Side-chain edits at a nanobody's interface with a Caenispirillum GIY-YIG protein

The surface this nanobody covered on its target, a GIY-YIG domain-containing protein from Caenispirillum, was mostly loop. A glycine-rich stretch ran beside a patch of valine, proline and isoleucine, with charged residues around the edges. All structures and effects below came from computer modelling, and none was confirmed by experiment.

Target sequence: MSSLSFLNYVLSGDRPANVPFVWRRSRSDFSWPTLGAIDPVREGLKGVPGVVVVWSQARHGRYIYVGQSRDLAAAVTMLRSDPAVDAYGARQLNVTWAPIGVAHRPGVVAYLRRVLDPAVDRCSLDDRWPVGSAVRPLSVPLPA

Starting nanobody: EVQLVESGGGLVQAGGSLRLSCVASGITISGRVLAWYRQPPGNERDWVATIYLSSTLYADSVKGRFTVSRDNAKNTLYLQMNSLEPEDTATYYCWDYLTNIWGQGTLVTVSS

This is the structural model for those sequences.
């Protein structure tokens, strides 16, 4: 599948075809943000719905968590203090996100959980914004 | 060049209503994350509401009183403000997440 065909496939539901799907980096230095250090308000995440992905900064590190939220600012705040996620050290973890509407968000999370096999299956985000078990996966580009 | 231009501000008595407009140029607003912020006199800019596709979210202080919406044909974002209170007095800004561009703002003054 070509890059353009993939983008059209991913965007056919909630997003216009001309808005590319991109995992976000820090606005200030274009690095992957550190979960323990990011300021989600300064990144403009208040009220932004989407998918969030957390992974280890360590060499040969693992993906730690994949989830969704109606408010990514709240999601980042909850993740950095979640006991299961912070067991890996929030200052040792990268975080990224993508704005994704309600129609595609569960499918993207289901896909990413399958292919990334994150170390933490469930955390406080799942209690607040559950994904459901019978969701058809929707493939997207992988982060990092 | 991306530009956002707010209008519709003014003086209104407490309990009144006002609709703000934000006309965008240089972007098509459909499919974008757009937000309203406000800056009360002498204070920092506060988040008010965000719209993305069919999703809306509001600050607790405005829930049930304010409604964000858009008209894609007019490339315009709206903020309908009902049951206004003096604490709503602020300069209101629209903002585009992707470009990080702000409008110049429109002043709303709510008198008791």
């Amino acid at each position: 599948m070509s890059s353009l065909s993939f983008l059209n496939y991913v965007l056919s539901g909630d997003r216009p075809a001309n808005v590319p799907f991109v995992w976000r980096r820090s606005r200030s230095d274009f690095s992957w943000p550190t979960l323990g250090a990011i300021d989600p308000v300064r990144e403009g995440l208040k009220g932004v719905p989407g998918v969030v992905v957390v992974w280890s900064q360590a060499r040969h590190g693992r993906y730690i968590y994949v989830g969704q939220s109606r408010d990514l600012a709240a999601a980042v705040t909850m993740l950095r203090s979640d006991p299961a996620v912070d067991a890996y050290g929030a200052r040792q973890l990268n975080v990224t996100w993508a704005p994704i509407g309600v129609a595609h968000r569960p499918g993207v999370v289901a896909y990413l959980r399958r292919v990334l096999d994150p170390a933490v299956d469930r955390c406080s985000l799942d209690d607040r914004w559950p994904v459901g078990s019978a969701v058809r996966p929707l493939s997207v580009p992988l982060p990092a | 060049e991306v530009q956002l231009v707010e209008s519709g501000g003014g003086l209104v008595q407490a309990g009144g209503s006002l609709r703000l407009s934000c006309v965008a140029s240089g972007i098509t607003i459909s499919g974008r994350v757009l937000a309203w912020y406000r800056q009360p006199p002498g204070n920092e800019r506060d988040w008010v509401a965000t719209i993305y596709l069919s999703s809306t979210l509001y600050a607790d202080s405005v829930k049930g009183r304010f409604t964000v919406s858009r008209d894609n044909a007019k490339n315009t974002l709206y903020l309908q403000m009902n049951s206004l209170e003096p604490e709503d007095t602020a300069t209101y800004y629209c903002w585009d997440y992707l470009t990080n561009i702000w409008g110049q703002g429109t002043l709303v003054t709510v008198s008791s």

Numbering is sequential along each chain and follows no antibody scheme. Every edit was to the binder, and each mutant was built on, and compared with, the current lead, initially the starting nanobody.

The first mutant combined G31->R in CDR1 with L57->F in CDR2. G31 had only grazed target P16 and V19, while L57 had rested on target G47 and D71. The predicted result was a large regression from the current lead. The model could not place the binder confidently, so there were no new contacts to read. Both edits added bulk, and either could have crowded the interface.

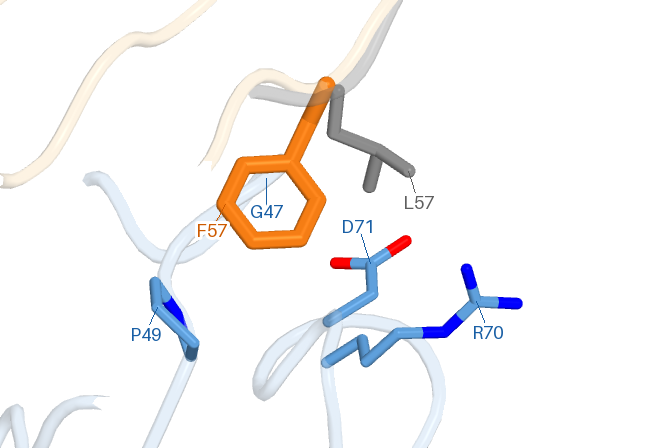
L57->F overlaid on the earlier pose near target G47, P49, R70 and D71, with the old side chain gray, the new one orange and target residues blue. Each close-up shows one of several predicted models, with close polar atoms joined by dashes; only those that persist from model to model count as bonds in the text.

Next came Y52->L and L53->N in CDR2. Y52 had lain against target P49, P99 and I100 and hydrogen bonded to the P99 backbone, while L53 had brushed target D14 and G101. In the model, this mutant underperformed the current lead. L52 reached P49, I100 and G101 but lost P99 altogether, and N53 merely brushed D14. Aromatic rings sit well against proline, so losing the tyrosine was the likelier cause.

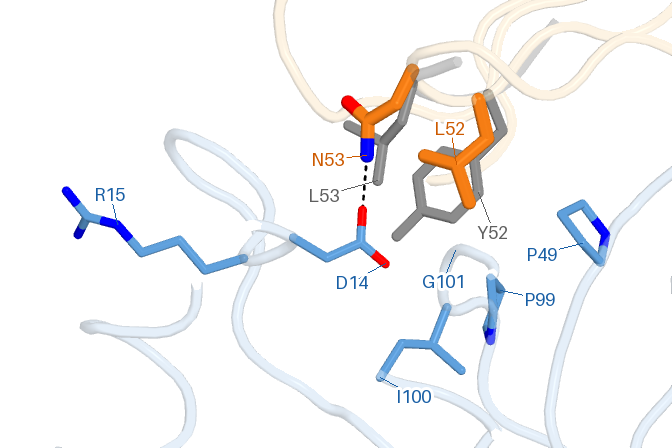
Y52->L and L53->N with target D14, P49, P99, I100 and G101.

L57->F was then paired with Y97->E in CDR3. L57 had covered target G47 and D71. Y97 had packed against target R27 and G44, hydrogen bonding to R27 through its backbone and also to the target's own W97. According to the model, the pair decreased binding. The binder took a different pose, with F57 on target P20 and V22, and E97 making a backbone hydrogen bond to target R15 and a salt bridge to target R24. These contacts apparently did not make up for the ones abandoned.

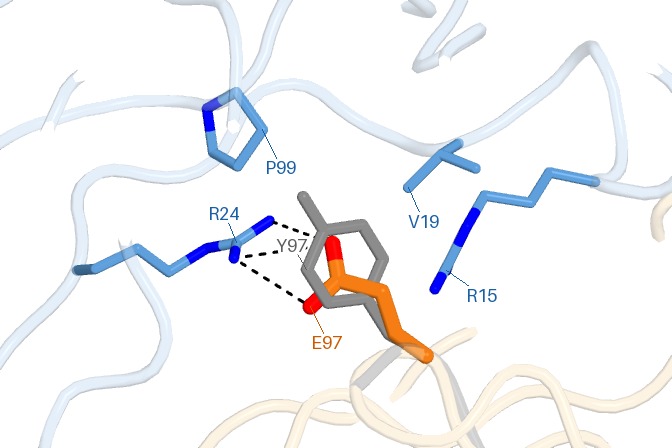
Y97->E with target R15, V19, R24 and P99, the old binder overlaid on the new pose.

G31->D and L98->N changed two peripheral residues, G31 having skimmed target P16 and V19, and L98, in CDR3, target R24 and R27. Together they were predicted to be neutral for binding, and the lead stayed. D31 hardly touched target N18 and V19. N98 gained a hydrogen bond to R24, but binder Y52 lost its bond to the target P99 backbone, so gain and loss may have cancelled.

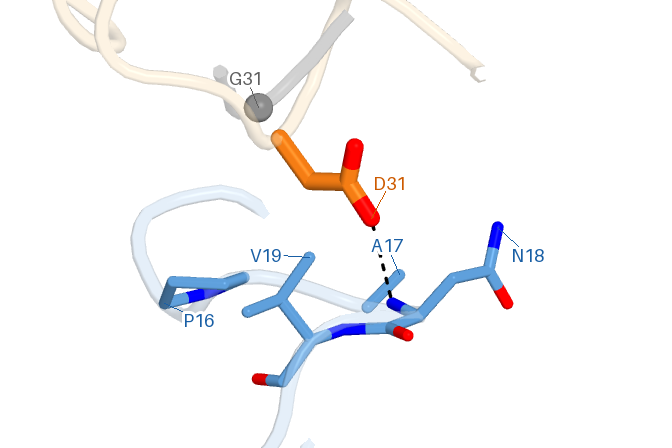
G31->D beside target P16, A17, N18 and V19.

Another mutant carried V33->I and L98->D. V33, in CDR1, had sat on target V48 and P99, and L98 had lain loosely by target R24 and R27. In sum, the prediction was an improvement, and this became the current lead. I33 kept the same hydrophobic partners with a slightly larger side chain, and D98 formed a salt bridge with R24. Binder L57 picked up target R70 and binder Y97 picked up V48, although Y52 lost its backbone bond to P99. Charge pairing and a snugger fit could both have helped.

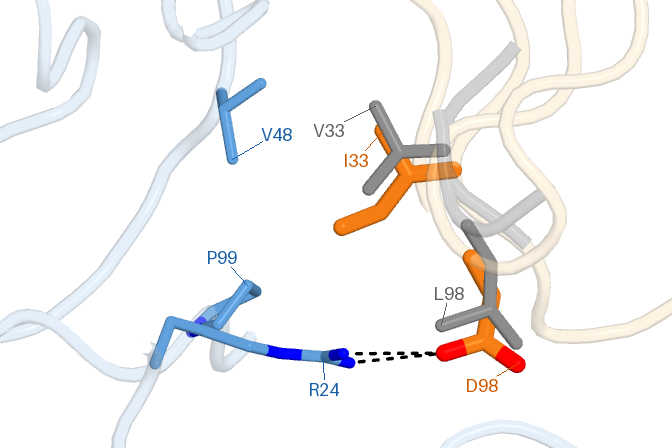
V33->I and L98->D with target R24, V48 and P99.

On that background came L57->Y and Y97->A. L57 had touched target G47, R70 and D71, while Y97 had spanned target R27, V48 and P99. Following these edits, the target was expected to be bound far worse than by the current lead. No reliable pose emerged. Alanine would leave the space under the old ring empty, and tyrosine may have been too large at 57.

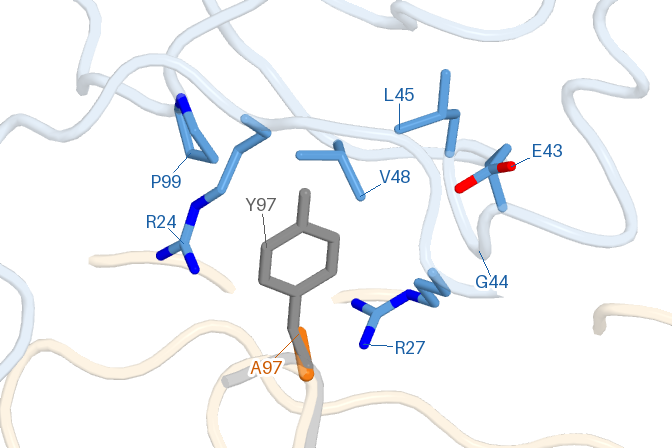
Y97->A overlaid on the earlier pose among target R27, G44, V48 and P99.

T50->F and W95->F both involved the target's glycine-rich loop. T50, in CDR2, had hydrogen bonded to the target K46 backbone and packed against G47, and W95, in CDR3, had leaned on target G44. The computed result was a steep regression, with no trustworthy placement of the binder. Phenylalanine at 50 could not supply the hydroxyl and probably lacked room so near the target backbone, though the smaller ring at 95 may also have cost something.

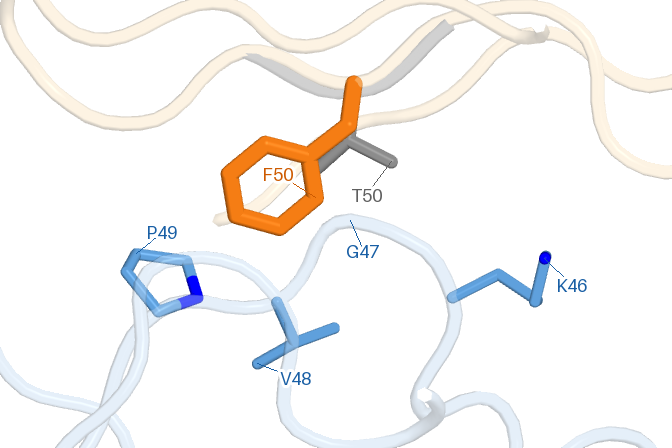
T50->F overlaid on the earlier pose beside target K46, G47, V48 and P49.

S30->L came with Y97->W. S30, in CDR1, had scarcely met target N18, whereas Y97 had covered target R27, V48 and P99. The modelled mutant performed like the current lead and was not adopted. L30 stayed marginal. The new tryptophan kept the tyrosine's packing and backbone bond to R27, added target R24, and hydrogen bonded to the target G44 backbone in place of target W97. Binder W95 also reached R27. The site seemed to accept a larger ring without rewarding it.

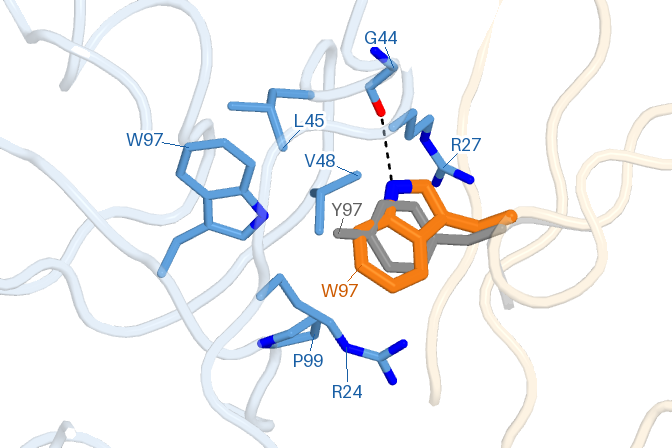
Y97->W among target R24, R27, G44, V48, W97 and P99.

L57->R and Y97->T replaced the leucine on target G47, R70 and D71 and the tyrosine on target R27, V48 and P99. The model indicated a sharp drop in binding. It offered no dependable pose, but threonine was probably too short to stand in for the ring, and arginine would have brought positive charge close to R70.

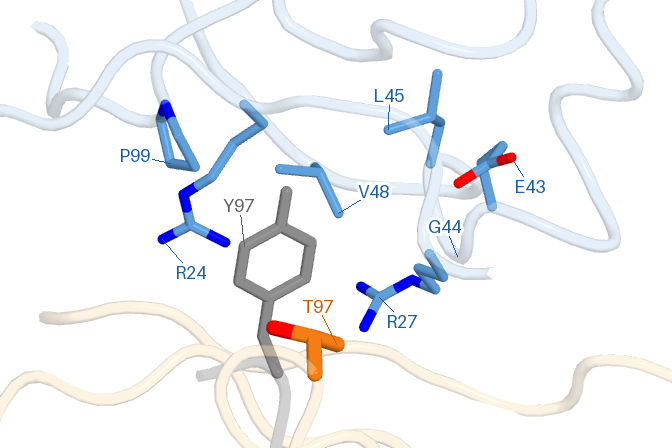
Y97->T with target R27, G44, V48 and P99.

The next pair was S54->E and Y97->F. S54, in CDR2, had made no steady contact, while Y97 had packed on target R27, V48 and P99 and hydrogen bonded to target W97. The pair was predicted to be favorable for binding and became the current lead. F97 gave up the bond to W97, kept the other contacts, and added target G44 and L45. Dropping the hydroxyl may have let the ring settle closer to the loop. E54 still had no steady partner, although a longer-range charge effect could not be excluded.

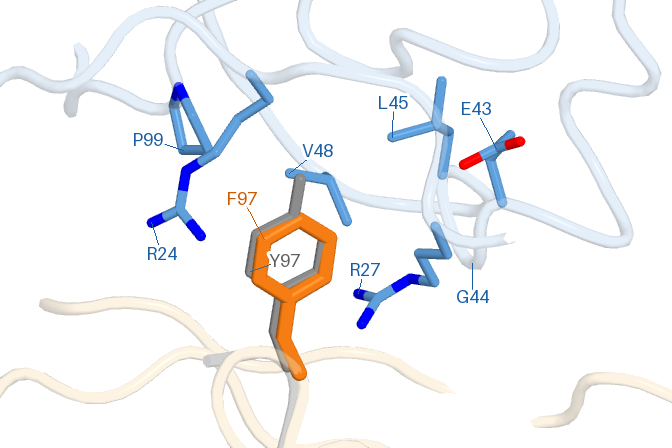
Y97->F among target R27, G44, L45, V48 and P99.

Y52->W and F97->N then altered two aromatics. Y52 had lain on target P49, P99 and I100, and F97 on target R27, G44, L45, V48 and P99. The computed verdict was a major setback, and the binder had no confident pose. A small polar asparagine seemed a poor match for the largely nonpolar site at 97, which left it unclear whether tryptophan could fit at 52.

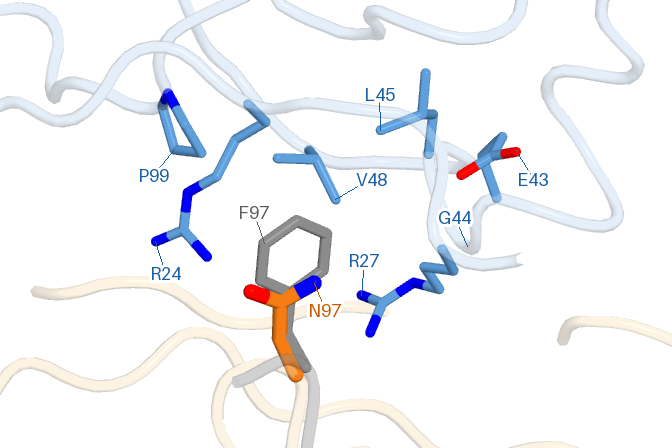
F97->N overlaid on the earlier pose near target R27, G44, L45, V48 and P99.

T50->L and D98->Q replaced the threonine bonded to the target K46 backbone and the aspartate paired with target R24. After these edits, predicted binding was much weaker than for the current lead. The model settled on no convincing pose. Leucine has no side-chain hydrogen bonding group and glutamine has no charge, so two polar anchors were probably compromised at once.

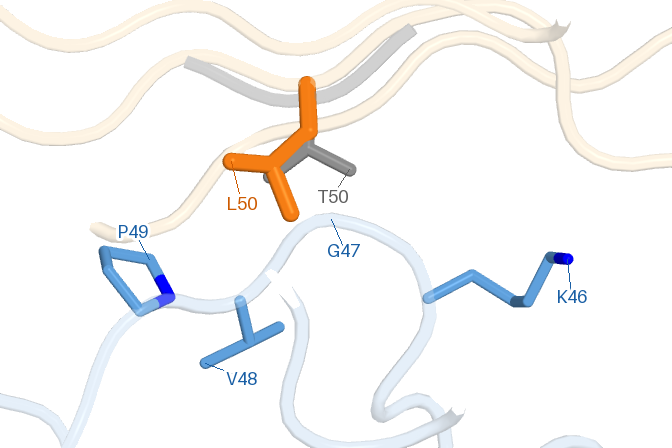
T50->L overlaid on the earlier pose beside target K46, G47, V48 and P49.

T56->D was combined with F97->W. T56, in CDR2, had just grazed target R70, and F97 had filled the space from target R27 across to P99. The prediction showed essentially no change, so the lead was kept. D56 also only grazed R70, forming no salt bridge. The tryptophan packed on target R24 and P99, kept the backbone bond to R27 and hydrogen bonded to the target G44 backbone, perhaps offsetting the packing it lost. Since tryptophan mutants had now matched both a tyrosine and a phenylalanine lead, the ranking among these rings was uncertain.

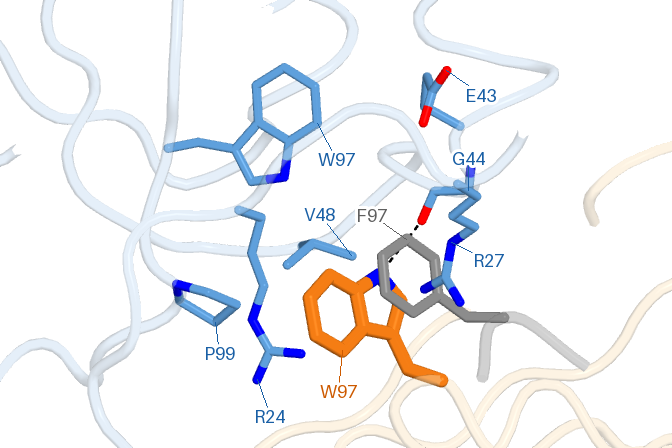
F97->W among target R24, R27, G44, V48 and P99.

T50->L was also tried with D98->S, again at the residues that had held the target K46 backbone and target R24. This mutant fell far short of the current lead in the model and could not be placed with confidence. Serine is short and uncharged, but because T50->L accompanied both this edit and D98->Q, the cost of changing 98 alone stayed unknown.

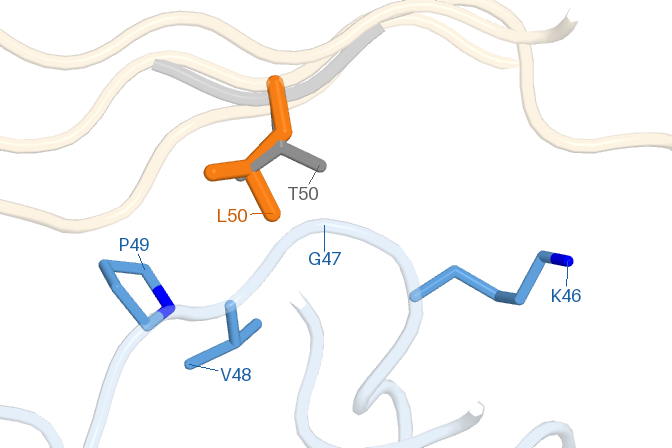
T50->L overlaid on the earlier pose against the target stretch from K46 to P49.

I33->F and F97->E changed two residues that had shared target V48 and P99, with F97 also touching target R27, G44 and L45. According to the model, they greatly reduced binding. The binder shifted to another pose, where F33 had no steady contact and E97 only brushed target V102. Putting a charge on the hydrophobic patch, perhaps with crowding at 33, plausibly dislodged it.

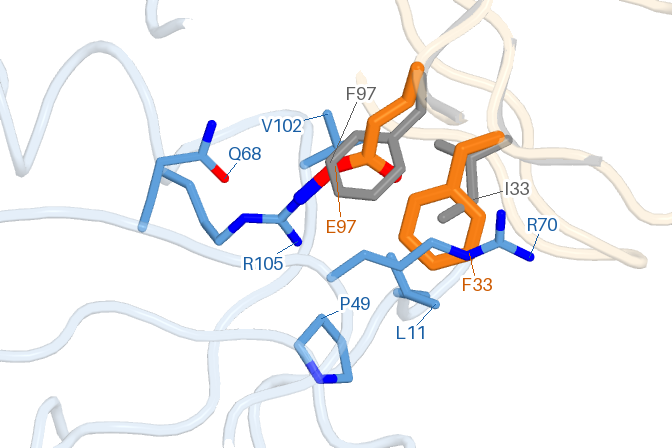
I33->F and F97->E with target P49, R70, V102 and R105, the old binder overlaid on the new pose.

I33->W and T50->I enlarged the residue on target V48 and P99 and the one on target K46 and G47. They were computed to be strongly unfavorable for binding, and no credible pose resulted. Isoleucine kept threonine's branched shape but lacked its hydroxyl, and tryptophan may simply have been too big for 33.

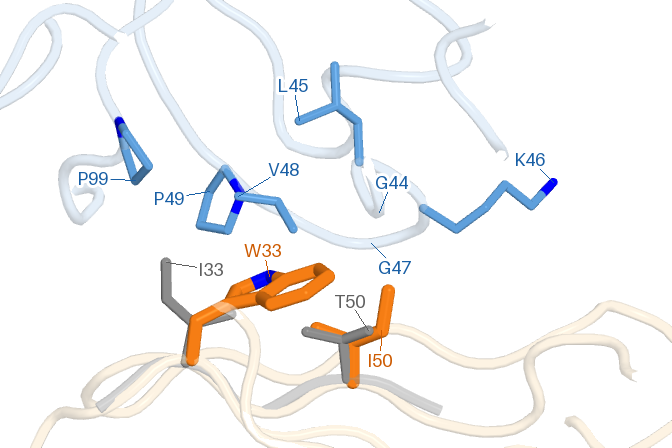
I33->W and T50->I overlaid on the earlier pose near target K46, G47, V48 and P99.

F97->Y and D98->L restored two starting residues. F97 had packed on target R27, G44, L45, V48 and P99, and D98 had paired with target R24. Overall, the prediction was a large setback. Y97 regained its bond to target W97 but left G44 and L45, and L98 made only glancing contacts. Binder I33 gained target V19 and binder N100 gained R27, while Y52 slipped off P99. Tyrosine at 97 had served in earlier leads, so the lost salt bridge was a likely contributor, though it was not isolated.

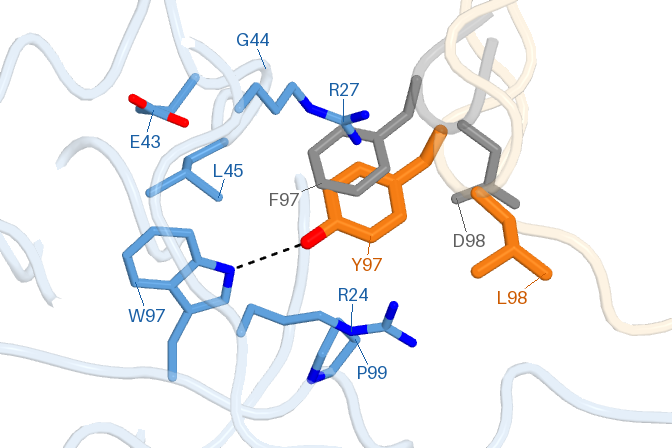
F97->Y and D98->L with target R24, R27, G44, L45, W97 and P99.

T50->H was paired with N100->Y in CDR3. T50 had bonded to the target K46 backbone and rested on G47, while N100 had only a faint contact with target R27. With these edits, the target was expected to be bound far less well, and the pose was unresolved. Histidine can hydrogen bond, so its size or geometry may have been the trouble, unless the added tyrosine was responsible.

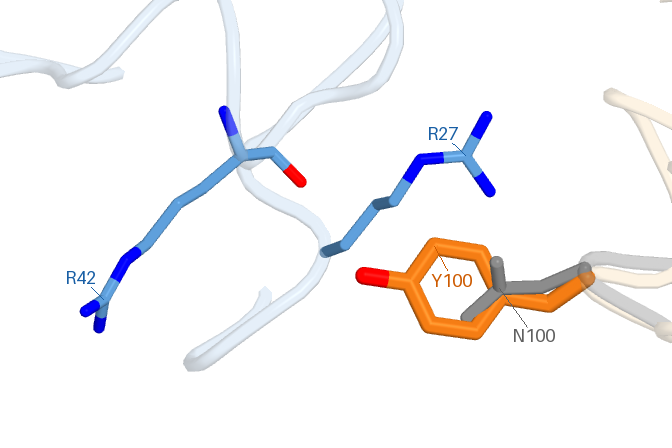
N100->Y overlaid on the earlier pose near target R27 and R42.

The best design overall carried V33->I, S54->E, Y97->F and L98->D. It had a confidently modelled interface and was predicted to bind far better than the starting nanobody.

Final sequence: EVQLVESGGGLVQAGGSLRLSCVASGITISGRILAWYRQPPGNERDWVATIYLESTLYADSVKGRFTVSRDNAKNTLYLQMNSLEPEDTATYYCWDFDTNIWGQGTLVTVSS

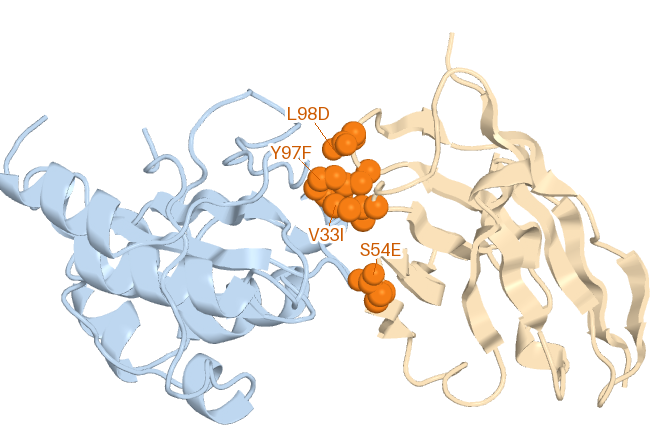
The whole final complex, target pale blue and binder pale orange, with side chains that differ from the start as orange spheres.

For this target, the predictions favored an aromatic ring at binder 97, lying between target R27, the G44 loop and the V48/P99 patch, next to an aspartate at 98 that paired with target R24. They favored a branched aliphatic residue at 33 on that same patch, and tyrosine at 52 over target P49, P99 and I100. Along the glycine-rich loop, they favored keeping the small hydroxyl-bearing T50 against the K46 backbone and L57 on G47 and D71. Framework W47 and CDR3 W95 also covered that loop, though W47 was never varied and W95 only once.

The predictions argued against small or charged residues at 97, bulkier ones at 50, aromatics at 33, aromatics or arginine at 57, and removing the charge at 98. Edits at 30 and 56 appeared to matter little. Because every mutant carried two edits, these preferences remained inferences from the overall pattern.